A phenylalanine on a helix of the target, a histidine phosphatase family protein, offered a broad aromatic face to the binder. Nearby leucines extended this nonpolar patch, and arginines and acidic residues ringed it. The binder was a minibinder of 64 residues with two helices. All structures and binding outcomes described here came from computation, and none was measured.

Target sequence: MSVVQGHPKFDPNRLKQGGYVLYFRHGSAEVGKDIKDNSKEHWWQSTDPSLTRQLDDKGTRQALSIGSAMREEHIPVDEVLCSEFRRTEDTAFLMGLGRPQRSSDLTPLAYDDSTLPERIEKHLNHEPAPGNNTILVAHGHVTELFGELDEGDAAVFDPGAGKSEFVGFIDYEDWNLQ

Starting binder sequence: MKISDLEIPESSLKKLKKVAREYYDAFDDDDDDDDDDDEKFDAAQQELISIVNDIIKYLKRKKQ

Predicted complex (target, then binder):
């Protein structure tokens, strides 16, 4: 059980020094629905909204705007990972922070979900390249790691010297453009 | 300006999302480890960044 009191905020300016792992939930994806039928091979990777939810206009705007804010503030990013779902790939690509790399470790529903928190924790615990941040774009299925996470919001982690520490949220509304 | 206040036009959002999908579709048929694919992905993302920067620059002036 995660006991998160309040909604602790992380100041995005702290990202300029690097050393953080940002776990984003993909942008708004209200087009279509997930069939969740693994007899349909690779349904989660499809661009067909009858097979899996697709990023909508709001989600597209979220991704473009977050990426623009991060680039304008010169936030250093080295690795960008996404799940195998197209909506996470689209979010990550549209952010424009580097080439997204797909990882089955971030993919819910297609594999054994009982291992999903541990698969994600491996990436949360991995120290970013020196002076850089790591971006993960995935889903909200792992509330035990950081509580509820809305689409377009990020949970921020400090991997430290071994075990990652949740250090706060950056909500979509927290980003600014000058 | 808050990013939540940006009103990027719907037609622009559709175009940019299509750019993202076309680049993935171009590589789905052949899982090749060729390093040239990285350059193509970078080029596509740079084009997207250029377009979105122009849109946001316009929107910032409009909001003055």
């Amino acid at each position: 059980m995660s006991v998160v009191q309040g909604h602790p905020k992380f100041d995005p300016n702290r990202l300029k020094q690097g050393g953080y792992v940002l776990y984003f939930r993909h942008g708004s994806a209200e087009v279509g629905k997930d069939i969740k039928d693994n007899s349909k091979e690779h349904w989660w990777q499809s661009t067909d909204p009858s097979l899996t939810r697709q990023l909508d206009d709001k989600g597209t705007r979220q991704a473009l705007s977050i990426g623009s804010a991060m680039r304008e503030e010169h936030i250093p990013v080295d690795e960008v990972l996404c799940s195998e779902f197209r909506r996470t790939e689209d979010t990550a690509f549209l952010m424009g922070l580097g080439r997204p790399q797909r990882s089955s470790d971030l993919t819910p529903l297609a594999y054994d979900d009982s291992t999903l928190p541990e698969r994600i924790e491996k990436h949360l615990n991995h120290e970013p390249a020196p002076g850089n941040n790591t971006i993960l774009v995935a889903h909200g299925h792992v509330t035990e790691l950081f509580g509820e996470l809305d689409e377009g919001d990020a949970a921020v982690f400090d991997p430290g010297a071994g075990k990652s520490e949740f250090v706060g949220f950056i909500d979509y509304e927290d980003w600014n453009l000058q | 300006m808050k990013i939540s206040d940006l009103e990027i036009p719907e037609s622009s959002l559709k175009k940019l999302k299509k750019v993202a999908r076309e680049y993935y579709d171009a590589f789905d048929d052949d899982d090749d480890d060729d390093d040239d694919d990285d350059e193509k992905f970078d080029a596509a993302q740079q084009e997207l960044i250029s377009i979105v920067n122009d849109i946001i620059k316009y929107l910032k002036r409009k909001k003055q």

That phenylalanine was F93. In the starting model, the binder's helices covered target F93, L94 and L64, while its N-terminal loop ran alongside the target's C-terminal tail, forming backbone hydrogen bonds with W175 and L177.

The first mutant changed L to I at positions 6 and 13, and it was predicted to bind about as well as the starting design. Binder residue 6, in the N-terminal loop, still lay against target L177, and residue 13, in the first helix, still rested on target D57, T60 and R61. Isoleucine has the volume of leucine but branches nearer the backbone, a difference these sites seemed to tolerate. Neither mutation was kept.

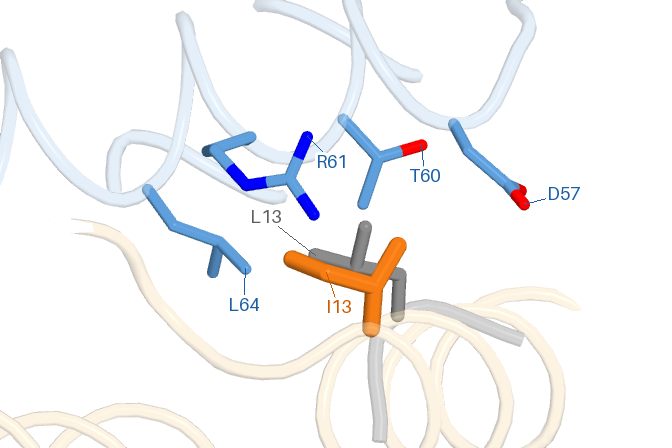
L to I at position 13 is shown with target D57, T60, R61 and L64, with the old side chain in gray, the new one in orange and target residues in blue. In every panel, a dashed line is a polar contact in that particular model; the discussion ignores those that don't recur across predictions.

Following L to A at position 16, V to I at position 19 and N to D at position 53, the modelled complex was more stable. In the binder's first helix, A16 retained the leucine's contact with target L64, and I19 reached target F93, which the shorter valine had not consistently met. In the second helix, N53 had only grazed target S68 and R71, whereas D53 formed a hydrogen bond with the serine and a salt bridge with the arginine. Better cover of the ring and a matched charge were both plausible benefits, but their shares could not be separated. All three mutations were carried forward.

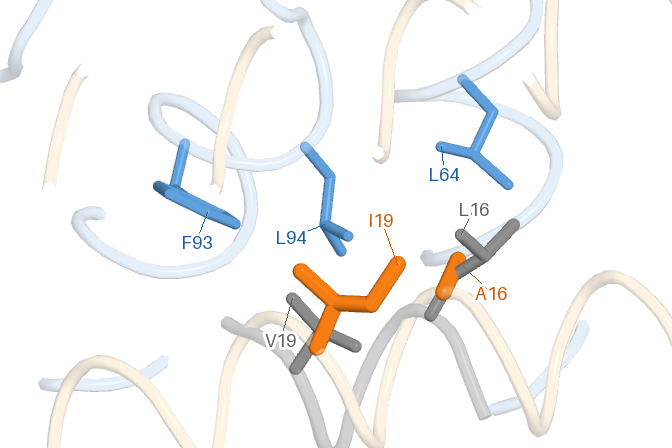
L to A at position 16 and V to I at position 19 are shown with target L64, F93 and L94.

The next mutant combined R to T at position 21, F to Y at position 41 and D to H at position 53. Relative to the best design so far, its predicted affinity was neither raised nor lowered. Binder residue 21 was marginal to the interface in either form. Y41 kept the phenylalanine's contacts with target F93, G98, R99 and P100 and added a hydrogen bond to the G98 backbone, while H53 gave up the bonds to S68 and R71. Gain and loss may have cancelled, or neither may have mattered much. The mutant was set aside.

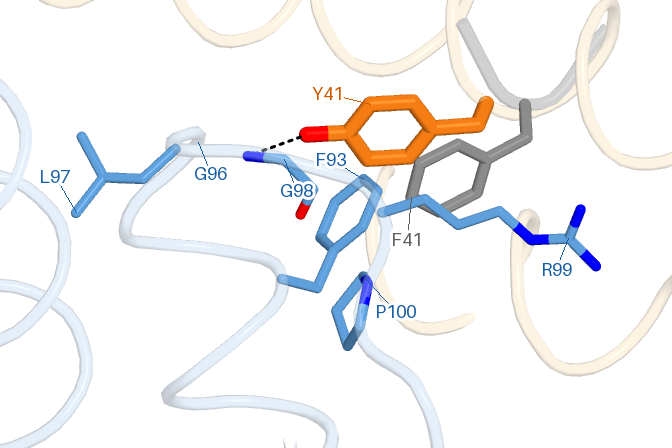
F to Y at position 41 is shown with target F93 and the stretch from G96 to P100.

With M to V at position 1 and D to L at position 37, predicted affinity went up. Binder V1 made the same backbone hydrogen bond to target L177 as the methionine. In the second helix, D37 had brushed target R99, and L37 found no lasting partner. Elsewhere, binder Y23 gained contact with target F93. The mutated side chains did little to explain the result, although replacing an aspartate in a long acidic run might have eased repulsion within the binder. Both mutations were kept.

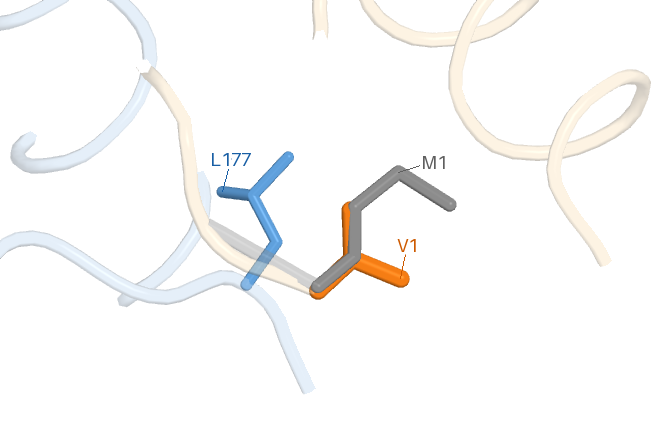
M to V at position 1 is shown with target L177.

Against the best design so far, the mutant with K to R at position 2 and S to N at position 4 lost on predicted affinity. Binder residue 2 still only skimmed target E173, W175 and N176, and residue 4 still lay against Y172 and E173. Between them, binder I3 traded contact with target A69 for I66 and Y172. The loop may have been seated differently, but the contacts gave no clear cause, and the pair was dropped.

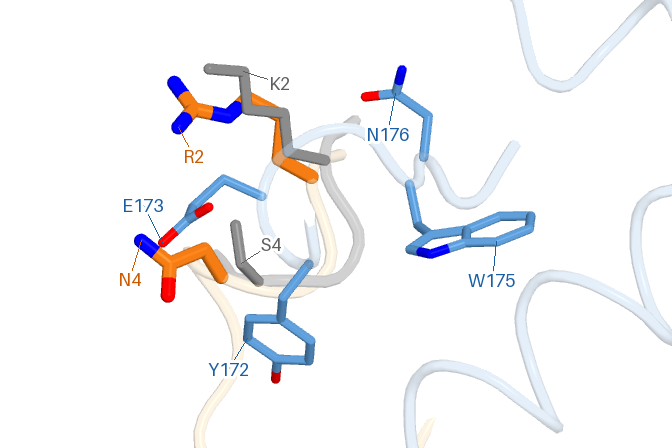
K to R at position 2 and S to N at position 4 are shown with target Y172, E173, W175 and N176.

The mutant with S to L at position 4, E to N at position 7 and K to A at position 60 was predicted to bind the target more weakly. Binder L4 kept the serine's neighbours. N7 offered target R61 a neutral hydrogen bond where the glutamate had made a salt bridge. Near the end of the second helix, A60 lost the lysine's close contact with target L177 and its hydrogen bond to the Q178 backbone. The lost charge, the shortened side chain or the extra bulk at position 4 could each have contributed. None of the mutations was retained.

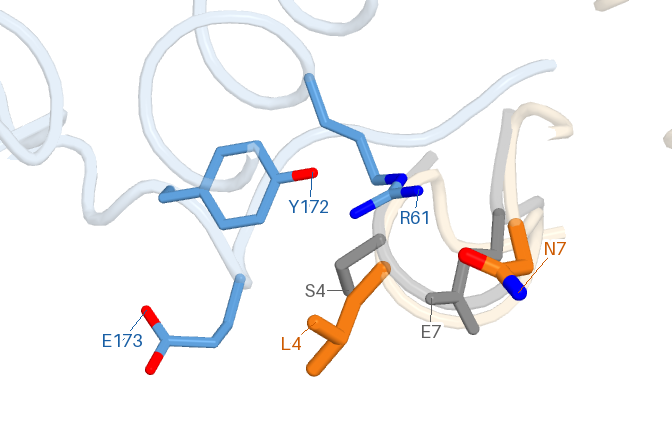
S to L at position 4 and E to N at position 7 are shown with target R61, Y172 and E173.

Following Y to F at position 24, the computed complex was about equally stable. This residue of the binder's first helix had lain against target R86 and E89, with a hydrogen bond to the E89 backbone. Phenylalanine lost that bond, kept both neighbours and also met F93. The hydroxyl therefore seemed dispensable, but removing it brought no advantage, and tyrosine stayed.

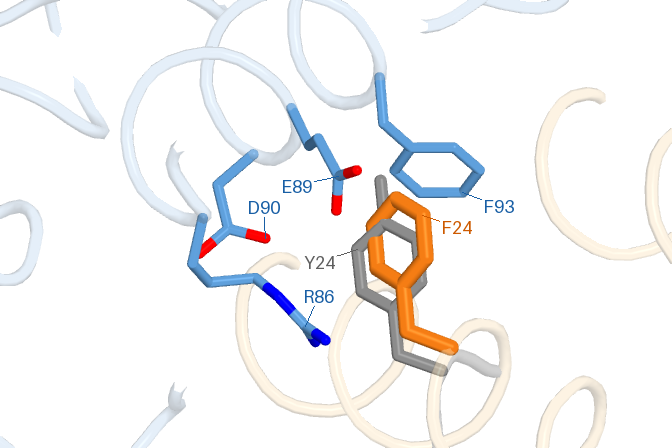
Y to F at position 24 is shown with target R86, E89, D90 and F93.

The next mutation was F to V at position 27, and relative to the best design so far, it raised predicted affinity. Neither side chain, late in the binder's first helix, made sustained contact with the target, and nearby Y24 lost its hydrogen bond to the backbone of target E89. The contacts thus did not explain the gain. A smaller residue may have let the binder's helices settle differently. The valine was carried forward.

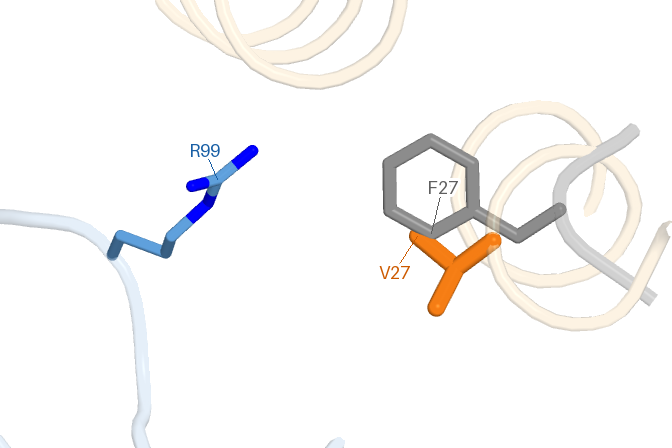
F to V at position 27 is shown with target R99.

With K to S at position 2 and I to N at position 49, predicted affinity went down. Binder residue 2 remained at the fringe of the target's tail, but I3 lost contact with target A69 and L177. In the second helix, I49 had rested against target R71, and N49 formed a hydrogen bond with it instead. An exposed hydrogen bond competes with water and may have been a poor exchange for nonpolar contact, although the altered loop could equally have been responsible. Both mutations were discarded.

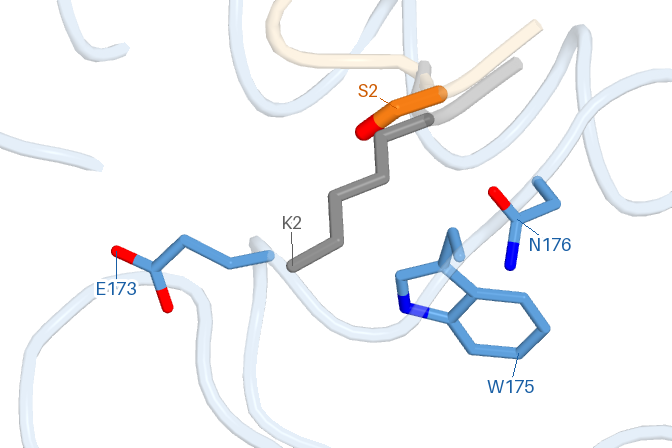
K to S at position 2 is shown with target E173, W175 and N176.

Against the best design so far, the mutant with E to L at position 10 and Y to F at position 24 tied on predicted affinity. Binder E10, early in the first helix, had placed a negative charge near target D57. Leucine removed the like-charge pairing but scarcely reached the aspartate, while F24 kept the tyrosine's contacts with target R86, E89 and F93. Water may already have screened much of the repulsion. Neither mutation was adopted.

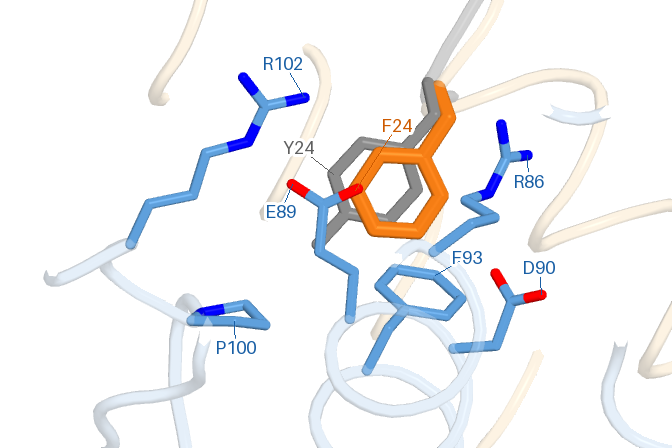
Y to F at position 24 is shown with target R86, E89, D90, F93, P100 and R102.

The mutant with L to V at position 13 was expected to bind about the same as the best design so far. The shorter binder side chain still touched target D57, T60 and R61. Together with the earlier isoleucine, this suggested that the site accepted aliphatic residues of differing shape. Leucine remained.

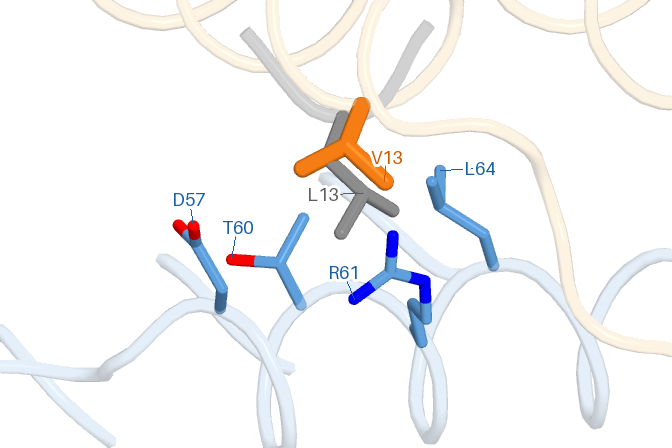
L to V at position 13 is shown with target D57, T60, R61 and L64.

Following D to N at position 28, the modelled complex was about as stable as before. Binder D28 had formed a salt bridge with target R86 in the starting design, but by now it only brushed R102, and the asparagine had no regular partner. Its charge apparently contributed little at this edge of the site. The mutation was not kept.

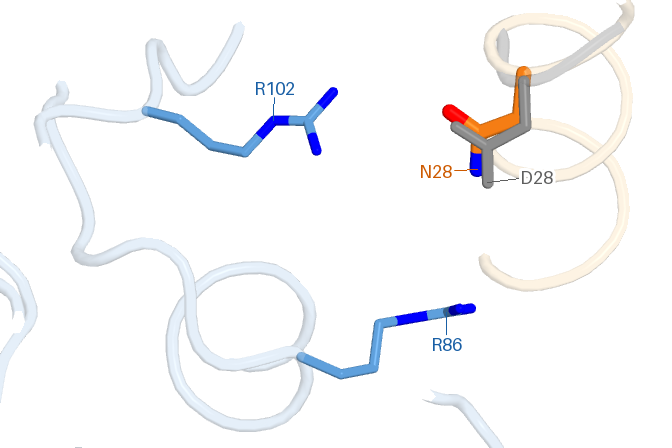
D to N at position 28 is shown with target R86 and R102.

Another mutant paired Y to F at position 24 with V to A at position 52. Its predicted affinity was neither raised nor lowered. Binder F24 preserved the ring's contacts, and A52, in the second helix, still reached target L64. Binder L48 also came against that leucine, perhaps making up for the lost bulk. The pair was left behind.

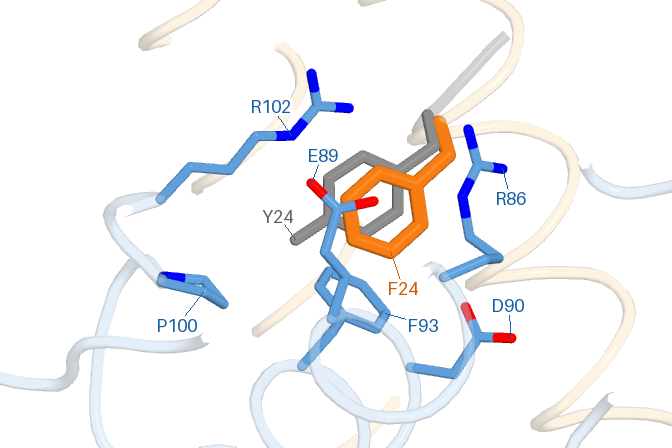
Y to F at position 24 is shown beside target R86, E89, D90, F93, P100 and R102.

With Y to F at position 24 alone, now in the design containing V27, predicted affinity held steady. The ring stayed against target E89 and F93 but lost R86, and binder Q45 gained a hydrogen bond to the backbone of target G98. Again the hydroxyl seemed to matter little, and tyrosine was retained.

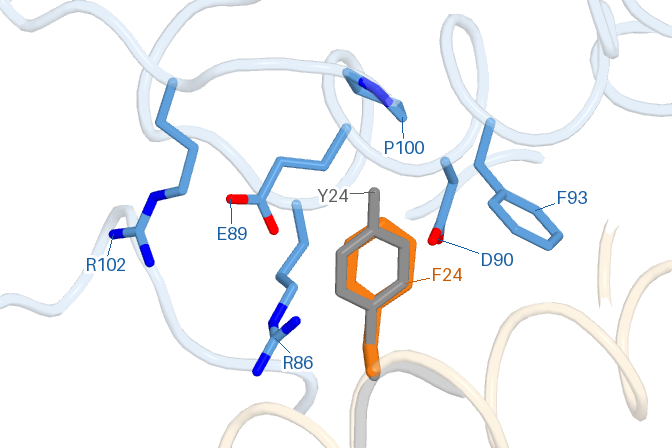
Y to F at position 24 is drawn with target R86, E89, D90, F93, P100 and R102.

Against the best design so far, the mutant with Y to F at position 24, D to N at position 28 and Y to R at position 58 tied on predicted affinity. Binder F24 kept the tyrosine's partners, and N28 merely grazed target R102. Residue 58, in the second helix, stayed clear of the target in both forms, so its new charge had no evident partner there. The mutations were not adopted.

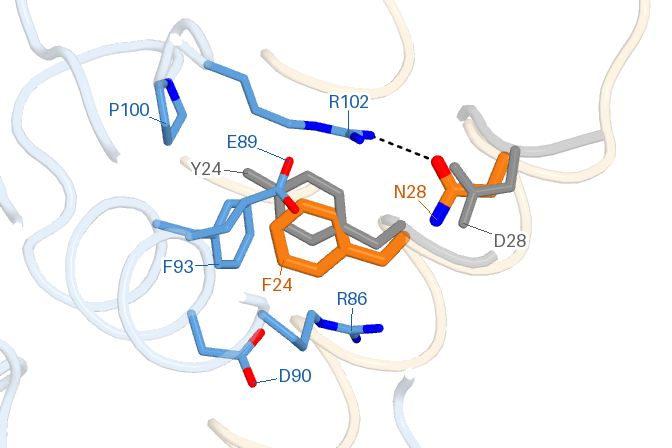
Y to F at position 24 and D to N at position 28 are shown with target R86, E89, D90, F93, P100 and R102.

The best design overall was the mutant that introduced V27, which also carried V1, A16, I19, L37 and D53. It was predicted to bind far better than the starting design, and its interface was modelled with confidence.

Final binder sequence: VKISDLEIPESSLKKAKKIAREYYDAVDDDDDDDDDLDEKFDAAQQELISIVDDIIKYLKRKKQ

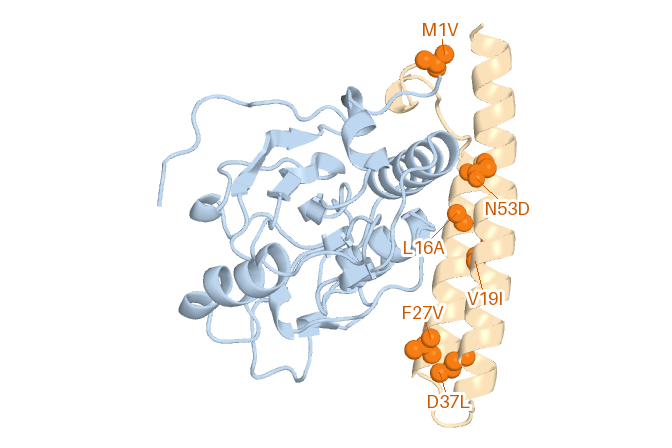
The whole final complex is shown with the target in pale blue, the binder in pale orange and the side chains that differ from the start as orange spheres.

The predictions favored a binder that surrounded target F93 with nonpolar and aromatic side chains, here I19, A20, Y23, Y24, F41 and L48, and met target L64 with the aliphatic I8, A16 and V52. Either aromatic residue tested served at position 24, and each aliphatic one at position 13. At the rim, the best design set binder E7, D38 and D53 against target R61, R99 and R71, although no mutant proved any of these salt bridges essential. Binder V1 and I3 held the target's tail through backbone hydrogen bonds, supported by K60. Away from direct contact, valine was favored over phenylalanine at position 27.

The changes to avoid were those that replaced binder K2 or S4, neutralized E7, shortened K60 or made I49 polar. Each appeared only in mutants with weaker predicted binding, but always alongside other mutations, so the caution applied most firmly to the combinations tested.